# Nanobody substitutions against a flagellar brake protein

The target is a flagellar brake protein from a Bacillota bacterium.

Target sequence: MQLPSFETDGRIQVRSVRTNDSPRFATKIEGQADSGYWIYAPYTDDYRSMIRVQDELEVSMLWKGAVYFFAATVIGERHDRVTLLLISDPVFLRREQRRGFVRVPVLLDAEIAHNPLPRDASAEEWTTVATADISGGGVGLFIWNDDVPVWLAMGRRIWVALPIGEGGSSVRVMGEVVRLEKPEAGPANGVSVGVGFVEISERERARIIRFVFERQRELIRKSATSE

Starting nanobody, numbered sequentially along the chain: QVQLVESGGGLVQAGGSLRLSCAASESIDGFLFMGWFRQAPGPEREFVATIFGSRGRPYYRNSVKGRFTISRDNAKNTVYLQMNNMKPEDTAVYYCAAVGLGGGYFFKLNYYWGQGTQVTVSS

Predicted complex (target, then binder):
Amino acid sequence: MQLPSFETDGRIQVRSVRTNDSPRFATKIEGQADSGYWIYAPYTDDYRSMIRVQDELEVSMLWKGAVYFFAATVIGERHDRVTLLLISDPVFLRREQRRGFVRVPVLLDAEIAHNPLPRDASAEEWTTVATADISGGGVGLFIWNDDVPVWLAMGRRIWVALPIGEGGSSVRVMGEVVRLEKPEAGPANGVSVGVGFVEISERERARIIRFVFERQRELIRKSATSE
Amino acid sequence: QVQLVESGGGLVQAGGSLRLSCAASESIDGFLFMGWFRQAPGPEREFVATIFGSRGRPYYRNSVKGRFTISRDNAKNTVYLQMNNMKPEDTAVYYCAAVGLGGGYFFKLNYYWGQGTQVTVSS
Repeated sequence: MQLPSFETDGRIQVRSVRTNDSPRFATKIEGQADSGYWIYAPYTDDYRSMIRVQDELEVSMLWKGAVYFFAATVIGERHDRVTLLLISDPVFLRREQRRGFVRVPVLLDAEIAHNPLPRDASAEEWTTVATADISGGGVGLFIWNDDVPVWLAMGRRIWVALPIGEGGSSVRVMGEVVRLEKPEAGPANGVSVGVGFVEISERERARIIRFVFERQRELIRKSATSE
Repeated sequence: QVQLVESGGGLVQAGGSLRLSCAASESIDGFLFMGWFRQAPGPEREFVATIFGSRGRPYYRNSVKGRFTISRDNAKNTVYLQMNNMKPEDTAVYYCAAVGLGGGYFFKLNYYWGQGTQVTVSS
């Protein structure tokens, strides 16, 4: 089995396993050391609530269509212009297909449309929906009951327009409905929809993954200030 | 802990107006929706109005369309319900409700409720 290298573009996700509730955050390999690798600490004043020296870590990396998980330990830190954490040489744990993609909660106004989309499609053929989460492999949506299209069903291929491009422009991707759940009792009055991306270009997926990483960093900052 | 503080309830004659406010203790930019439910005498709480999504799309129960208007002020973390041309059947305890997205990597909804405010419409 081939394994990804931490010596190249080392965009990774990291979670301390100190508690079951420790947040996962995105970071990057800054460089290699004799005893491991330097990674950037989270950009928050209270990063020690998320990760500290002596913590055991689960490190994940997307490579060739799968997520690779590794164990490591935080064995040091360095305060230069930014805070860096030294992690031990990673030990491979497992590989998971893209179903293990990081999902981040994010509220955006997105749109969905029937497939096939007519050549002369207008704004009226798109249904406005809310995102609940986004990952490199798919998106969770919430649609208020009044807006649920009659054509929406499990297994349908649909268009999803996400406002995550430059300047908030739409990135349009095809997806398949893989979850469609009725609202639970309570104030939520709508349907929860899981959509797995299909026929997505490498460029489109890279854009989504970049957005997910940037959003994850923002959420970690907000979570740290709430504590 | 998000807290929701309601105000504006009271007694009004049929045909009259009231304005409810619901202030959140945190930014409402991250709420999936924020809005109003009511419980009349009887067992069930019913949807009244909500502001949904990041652009704040309003949705209304059919029986209040054209009479009630929901709005929000993100700078004040507050949602308003303007209730006009009120009818006796609008009599209920009105609850502010909000649904936020949970932190972390797993889809999770967090539900928040206010304490409720009595609205009574006399004939």

All structures and outcomes here are computed rather than measured, with each effect inferred by comparing how modelled interfaces score.

## 1. What does F31->I/G53->A do to the starting design?

Binder F31 in CDR1 grazes target L107, and binder G53 in CDR2 grazes target L107 and D109.

Prediction: Computed binding goes down sharply, and the starting design remains the running best. The variant has no reliable pose. Position 53 may lack room for a side chain, but either substitution could be responsible.

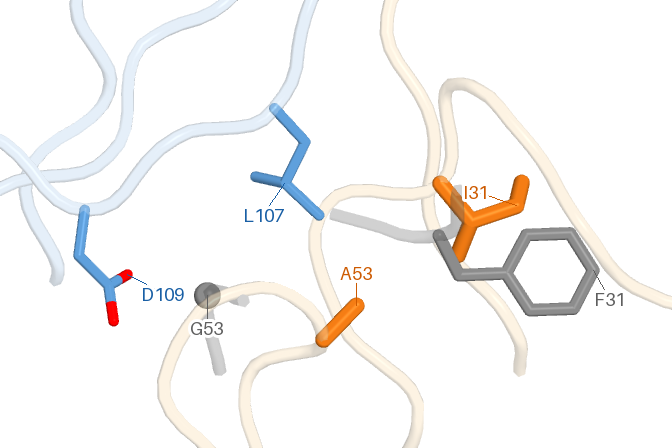
F31->I/G53->A overlaid on the earlier pose, with old side chains gray, new ones orange, and target L107 and D109 blue. In every panel, a dashed line is a polar contact in that particular model; the text goes by what most predictions agree on, which may be fewer bonds.

## 2. How does F52->D/R55->H fare?

In CDR2, binder F52 rests on target A130, F142 and W144. Binder R55 lies against target D109 and forms a backbone hydrogen bond to it.

Prediction: Predicted affinity falls steeply, and the nanobody cannot be placed with confidence. Putting a carboxylate into a hydrophobic patch is a likely cost, though the histidine may contribute.

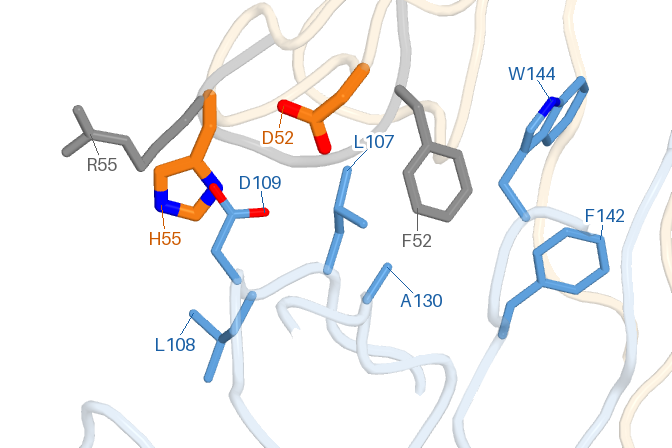
F52->D/R55->H overlaid on the earlier pose, near target D109, A130, F142 and W144.

## 3. What follows from G53->W/Y111->R?

Binder G53 lightly contacts target L107 and D109, while Y111 in CDR3 leans on target loop residues P187 and A188.

Prediction: The pair is predicted to weaken binding greatly, leaving no dependable pose. Tryptophan may crowd CDR2, and arginine may be a poor substitute for a ring against proline.

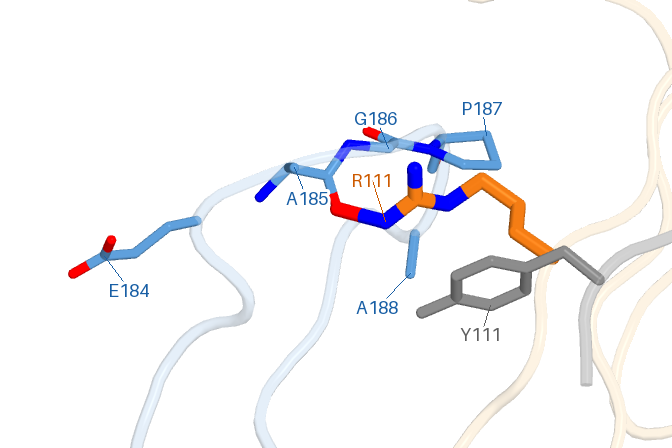
Y111->R beside target G186, P187 and A188.

## 4. Does L32->I make a difference?

Binder L32 in CDR1 sits against target F142.

Prediction: Predicted binding is stronger, and this variant becomes the running best. I32 touches the same target residue, so the contacts alone do not explain the gain. Branching closer to the backbone may give a snugger fit.

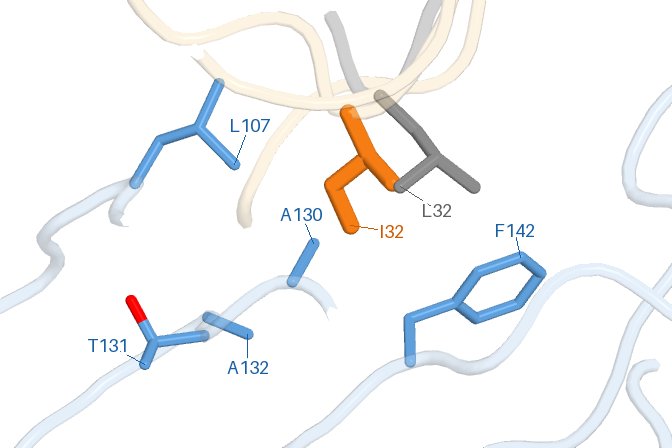
L32->I with target L107, A130, A132 and F142.

## 5. What happens with Y59->F/L101->G?

Binder Y59 in CDR2 contacts target W144 and D147, hydrogen bonding to the latter. L101 in CDR3 nestles among target P105, V106, L107 and A132.

Prediction: This variant is far inferior to the running best by the score. Binder F59 keeps target W144 but loses D147, and G101 makes no lasting contact. Binder V99 and Y105 also lose contacts. Removing both a hydrogen-bonding hydroxyl and a hydrophobic anchor probably explains the drop, in unknown shares.

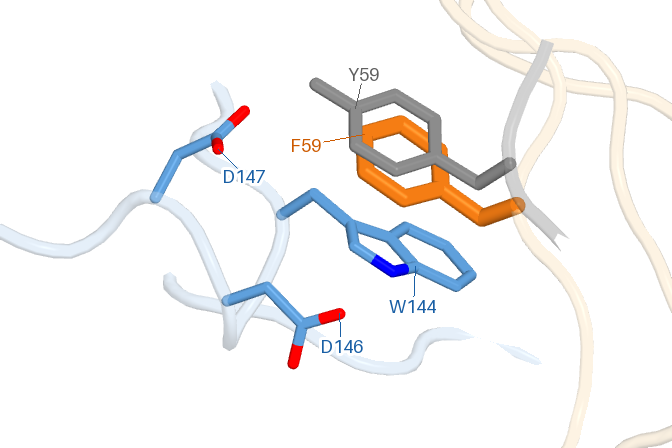
Y59->F near target W144, D146 and D147.

## 6. What is the effect of Y59->H/Y105->Q?

Binder Y59 engages target W144 and D147. In the running best, Y105 of CDR3 lies against target Q13, L62 and V67.

Prediction: Computed binding goes down. Binder H59 retains only target W144, and Q105 merely brushes target R103. Histidine may be too short to supply the hydrogen bond, while glutamine lacks tyrosine's broad packing surface.

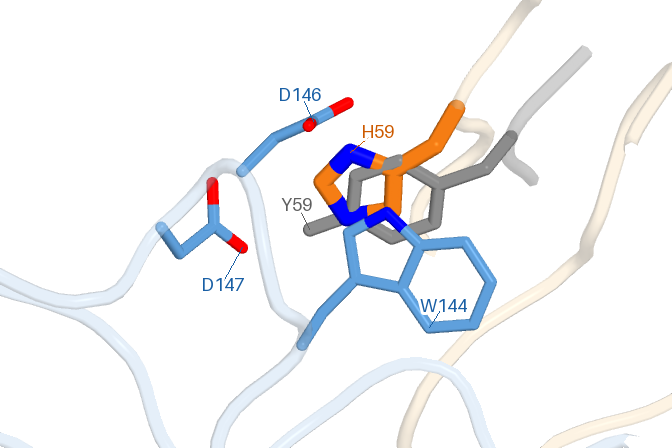
Y59->H near target W144, D146 and D147.

## 7. How does S54->A/F106->Y compare?

Binder S54 in CDR2 touches target L107 and hydrogen bonds to target D109 through both backbone and side chain. F106 in CDR3 contacts target Q13 and R24.

Prediction: Predicted affinity rises, and both substitutions join the running best. Binder A54 keeps the backbone bond and rests on target L108, while Y106 has no persistent contact. The serine hydroxyl seems dispensable, but neither substitution can be credited alone.

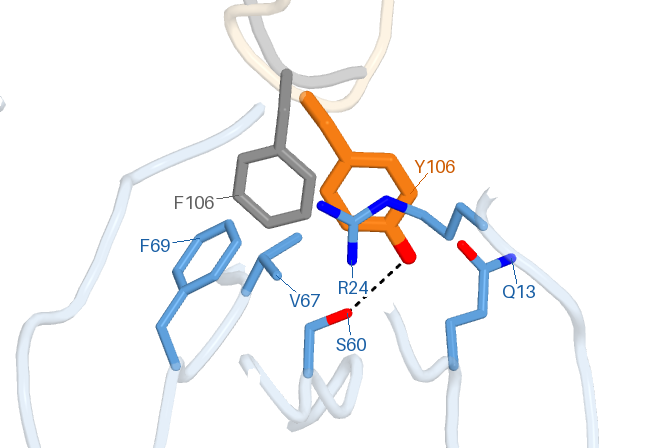
F106->Y with target Q13, R24, V67 and F69.

## 8. What does A54->K/G104->E change?

Binder A54 contacts target L108 and bonds through its backbone to target D109. G104 in CDR3 has no regular partner.

Prediction: Predicted binding is essentially unchanged, so the running best stays. Binder K54 keeps the backbone bond and touches target L107, while E104 remains unengaged. Binder F37 and Y111 pick up target N189 and P183, respectively. Neither new charge forms a salt bridge with the target, which may explain the neutral result.

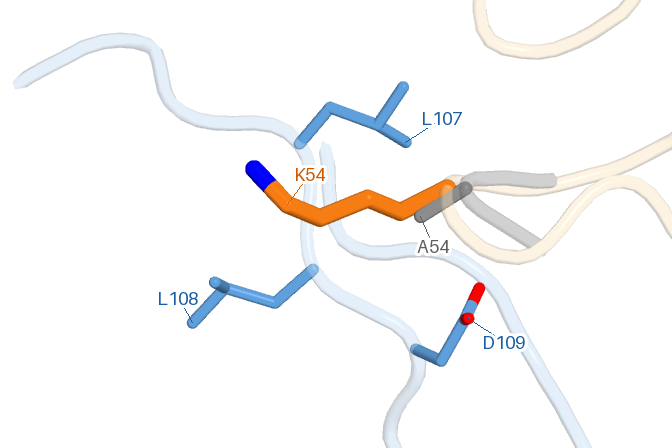
A54->K beside target L107, L108 and D109.

## 9. Does I32->V make a difference?

Binder I32 sits against the ring of target F142.

Prediction: The substitution is predicted to weaken binding. Valine still reaches target F142 but, being smaller, probably fills the space less well. Since leucine also trails isoleucine, both size and shape appear to matter.

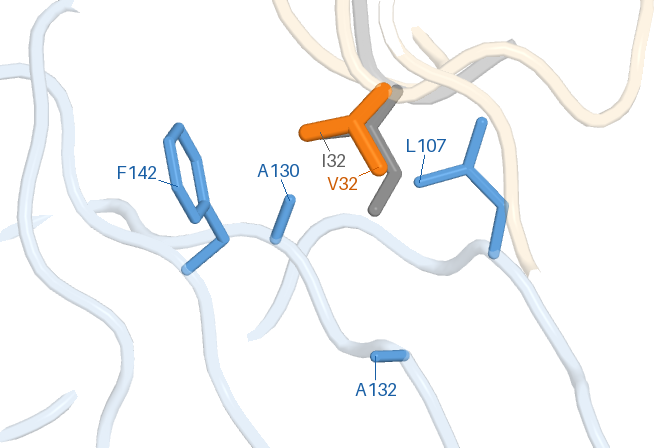
I32->V with target L107, A130, A132 and F142.

## 10. What comes of A54->I?

Binder A54 lies on target L108, with its backbone hydrogen bonded to target D109.

Prediction: Predicted affinity falls. Isoleucine keeps the bond and spreads across target L107, L108 and D109. Binder Y105 and F107 gain contacts, but F52 loses target I143. Because the lysine variant is tolerated, the trouble may be rigid branching near the backbone more than size.

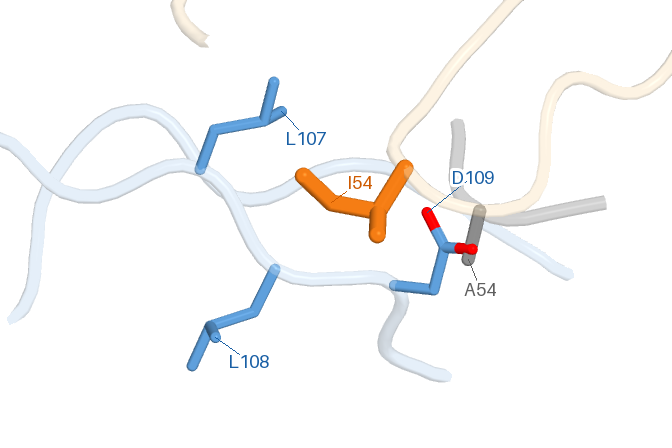
A54->I beside target L107, L108 and D109.

## 11. How does F52->G/L101->M fare?

Binder F52 covers target A130, F142, I143 and W144, and binder L101 meets target P105, V106, L107 and A132.

Prediction: Predicted binding is much weaker, and no trustworthy pose emerges. Deleting the central aromatic ring is a plausible cause, although the more conservative methionine is not tested separately.

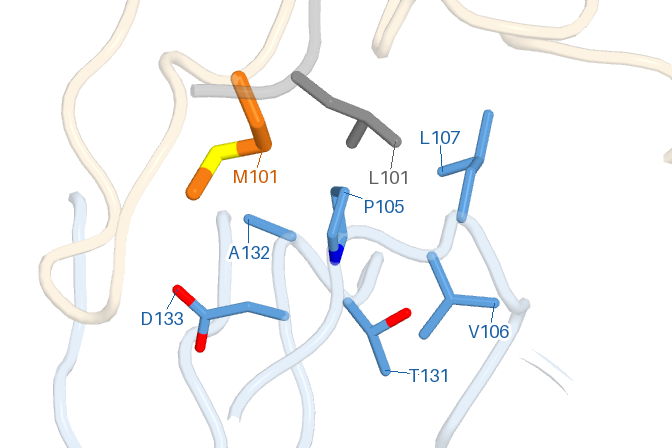
L101->M overlaid on the earlier pose, near target P105, V106, L107 and A132.

## 12. What happens with G30->A/Y59->T?

Binder G30 in CDR1 skims target L107. Binder Y59 rests on target W144 and hydrogen bonds to target D147.

Prediction: Computed binding goes down by a wide margin. Neither new residue holds a contact, and the pose shifts: binder D29 forms a salt bridge with target K222, and I32 gains target L107 and A132. Threonine probably cannot span the gap that tyrosine fills, though alanine may also reshape CDR1.

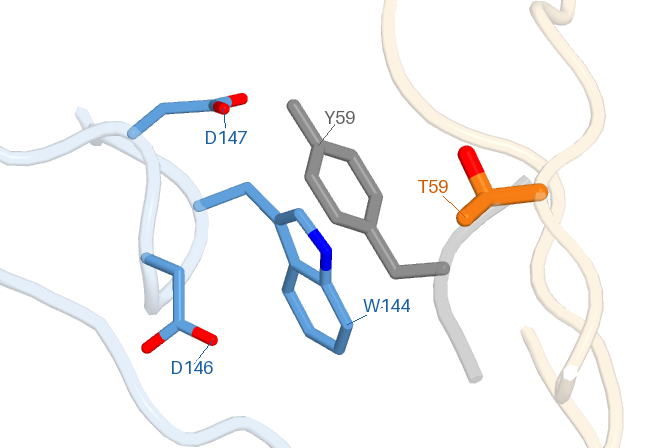
Y59->T near target W144, D146 and D147.

## 13. What follows from F107->V/Y111->W?

In CDR3 of the running best, F107 contacts target R103 and R179, and Y111 leans on target P187.

Prediction: The variant is far inferior by the score. Binder V107 touches target R103 and D133. W111 covers target P183, A185, G186 and P187 and hydrogen bonds to the A185 backbone. However, binder F33 loses target P187 and A188, and Y59 loses its packing against target D147. The larger ring may gain its contacts at the expense of others, though valine could share the blame.

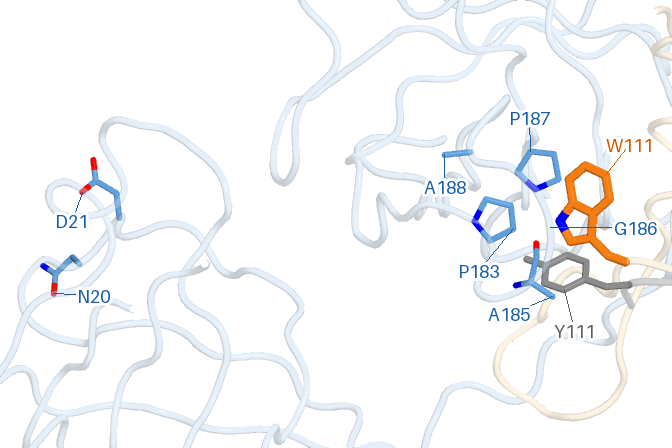
Y111->W beside target P183, A185, G186 and P187.

## 14. What is the effect of F31->M/V99->L?

Binder F31 grazes target L107, and V99 in CDR3 touches target P187 and A188.

Prediction: The pair is predicted to strengthen binding and joins the running best. Binder M31 stays peripheral, while L99 meets target F142 instead of the loop. Binder Y111 gains target P183, though F33, A97 and L101 give up some packing. Leucine's longer reach toward the aromatic patch may help, but its effect is not separated from methionine's.

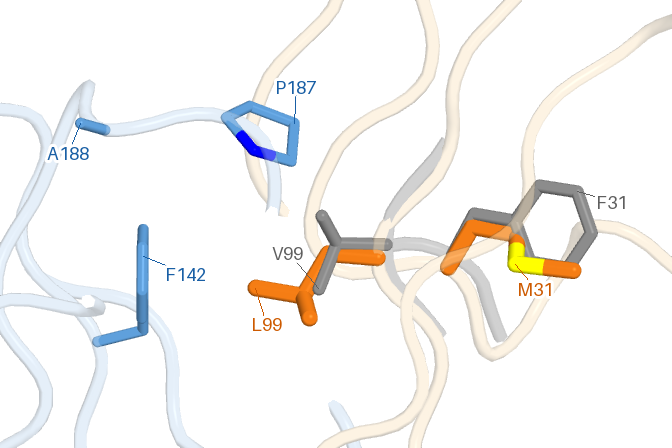
F31->M/V99->L with target F142, P187 and A188.

## Which design is best overall?

The best design carries F31->M/L32->I/S54->A/V99->L/F106->Y. Its predicted binding is much stronger than the starting nanobody's, and its interface is modelled with moderate confidence.

Final sequence: QVQLVESGGGLVQAGGSLRLSCAASESIDGMIFMGWFRQAPGPEREFVATIFGARGRPYYRNSVKGRFTISRDNAKNTVYLQMNNMKPEDTAVYYCAALGLGGGYYFKLNYYWGQGTQVTVSS

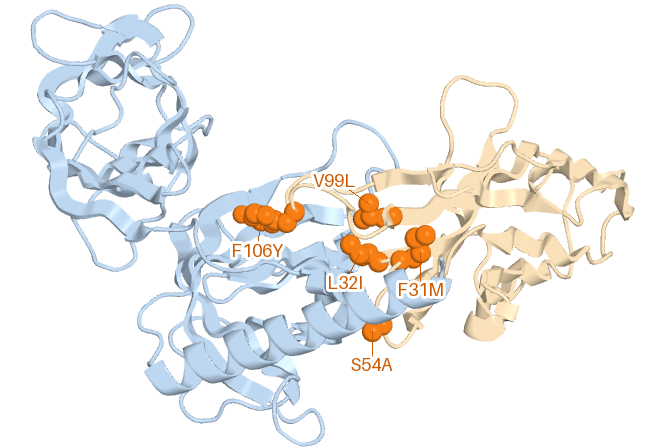
The final complex, with the target pale blue, the binder pale orange and the substituted side chains as orange spheres.

## What does this target want from a binder?

The predictions favor hydrophobic cover over target F142 and W144. The binder supplies it with aromatic F33, F47 and F52 and aliphatic I32, L99 and L109, and isoleucine is the best of the residues tried at 32. Tyrosine appears to suit binder position 59, where every replacement loses target D147, although each comes with a second substitution.

Around this core, the models favor a compact residue such as alanine at binder position 54, whose backbone bonds to target D109 while binder R55 adds a salt bridge. Binder L101 provides nonpolar packing against target P105, V106 and A132, and the rings of binder F37, Y111 and W113 surround target P187.

The predictions disfavor isoleucine at binder position 54 and valine at 32. Less certainly, since the evidence is paired, they argue against removing the ring at 52, enlarging G53, stripping the side chain at 101, or putting arginine or tryptophan at 111. Preserving the existing fit appears to matter more than adding contacts.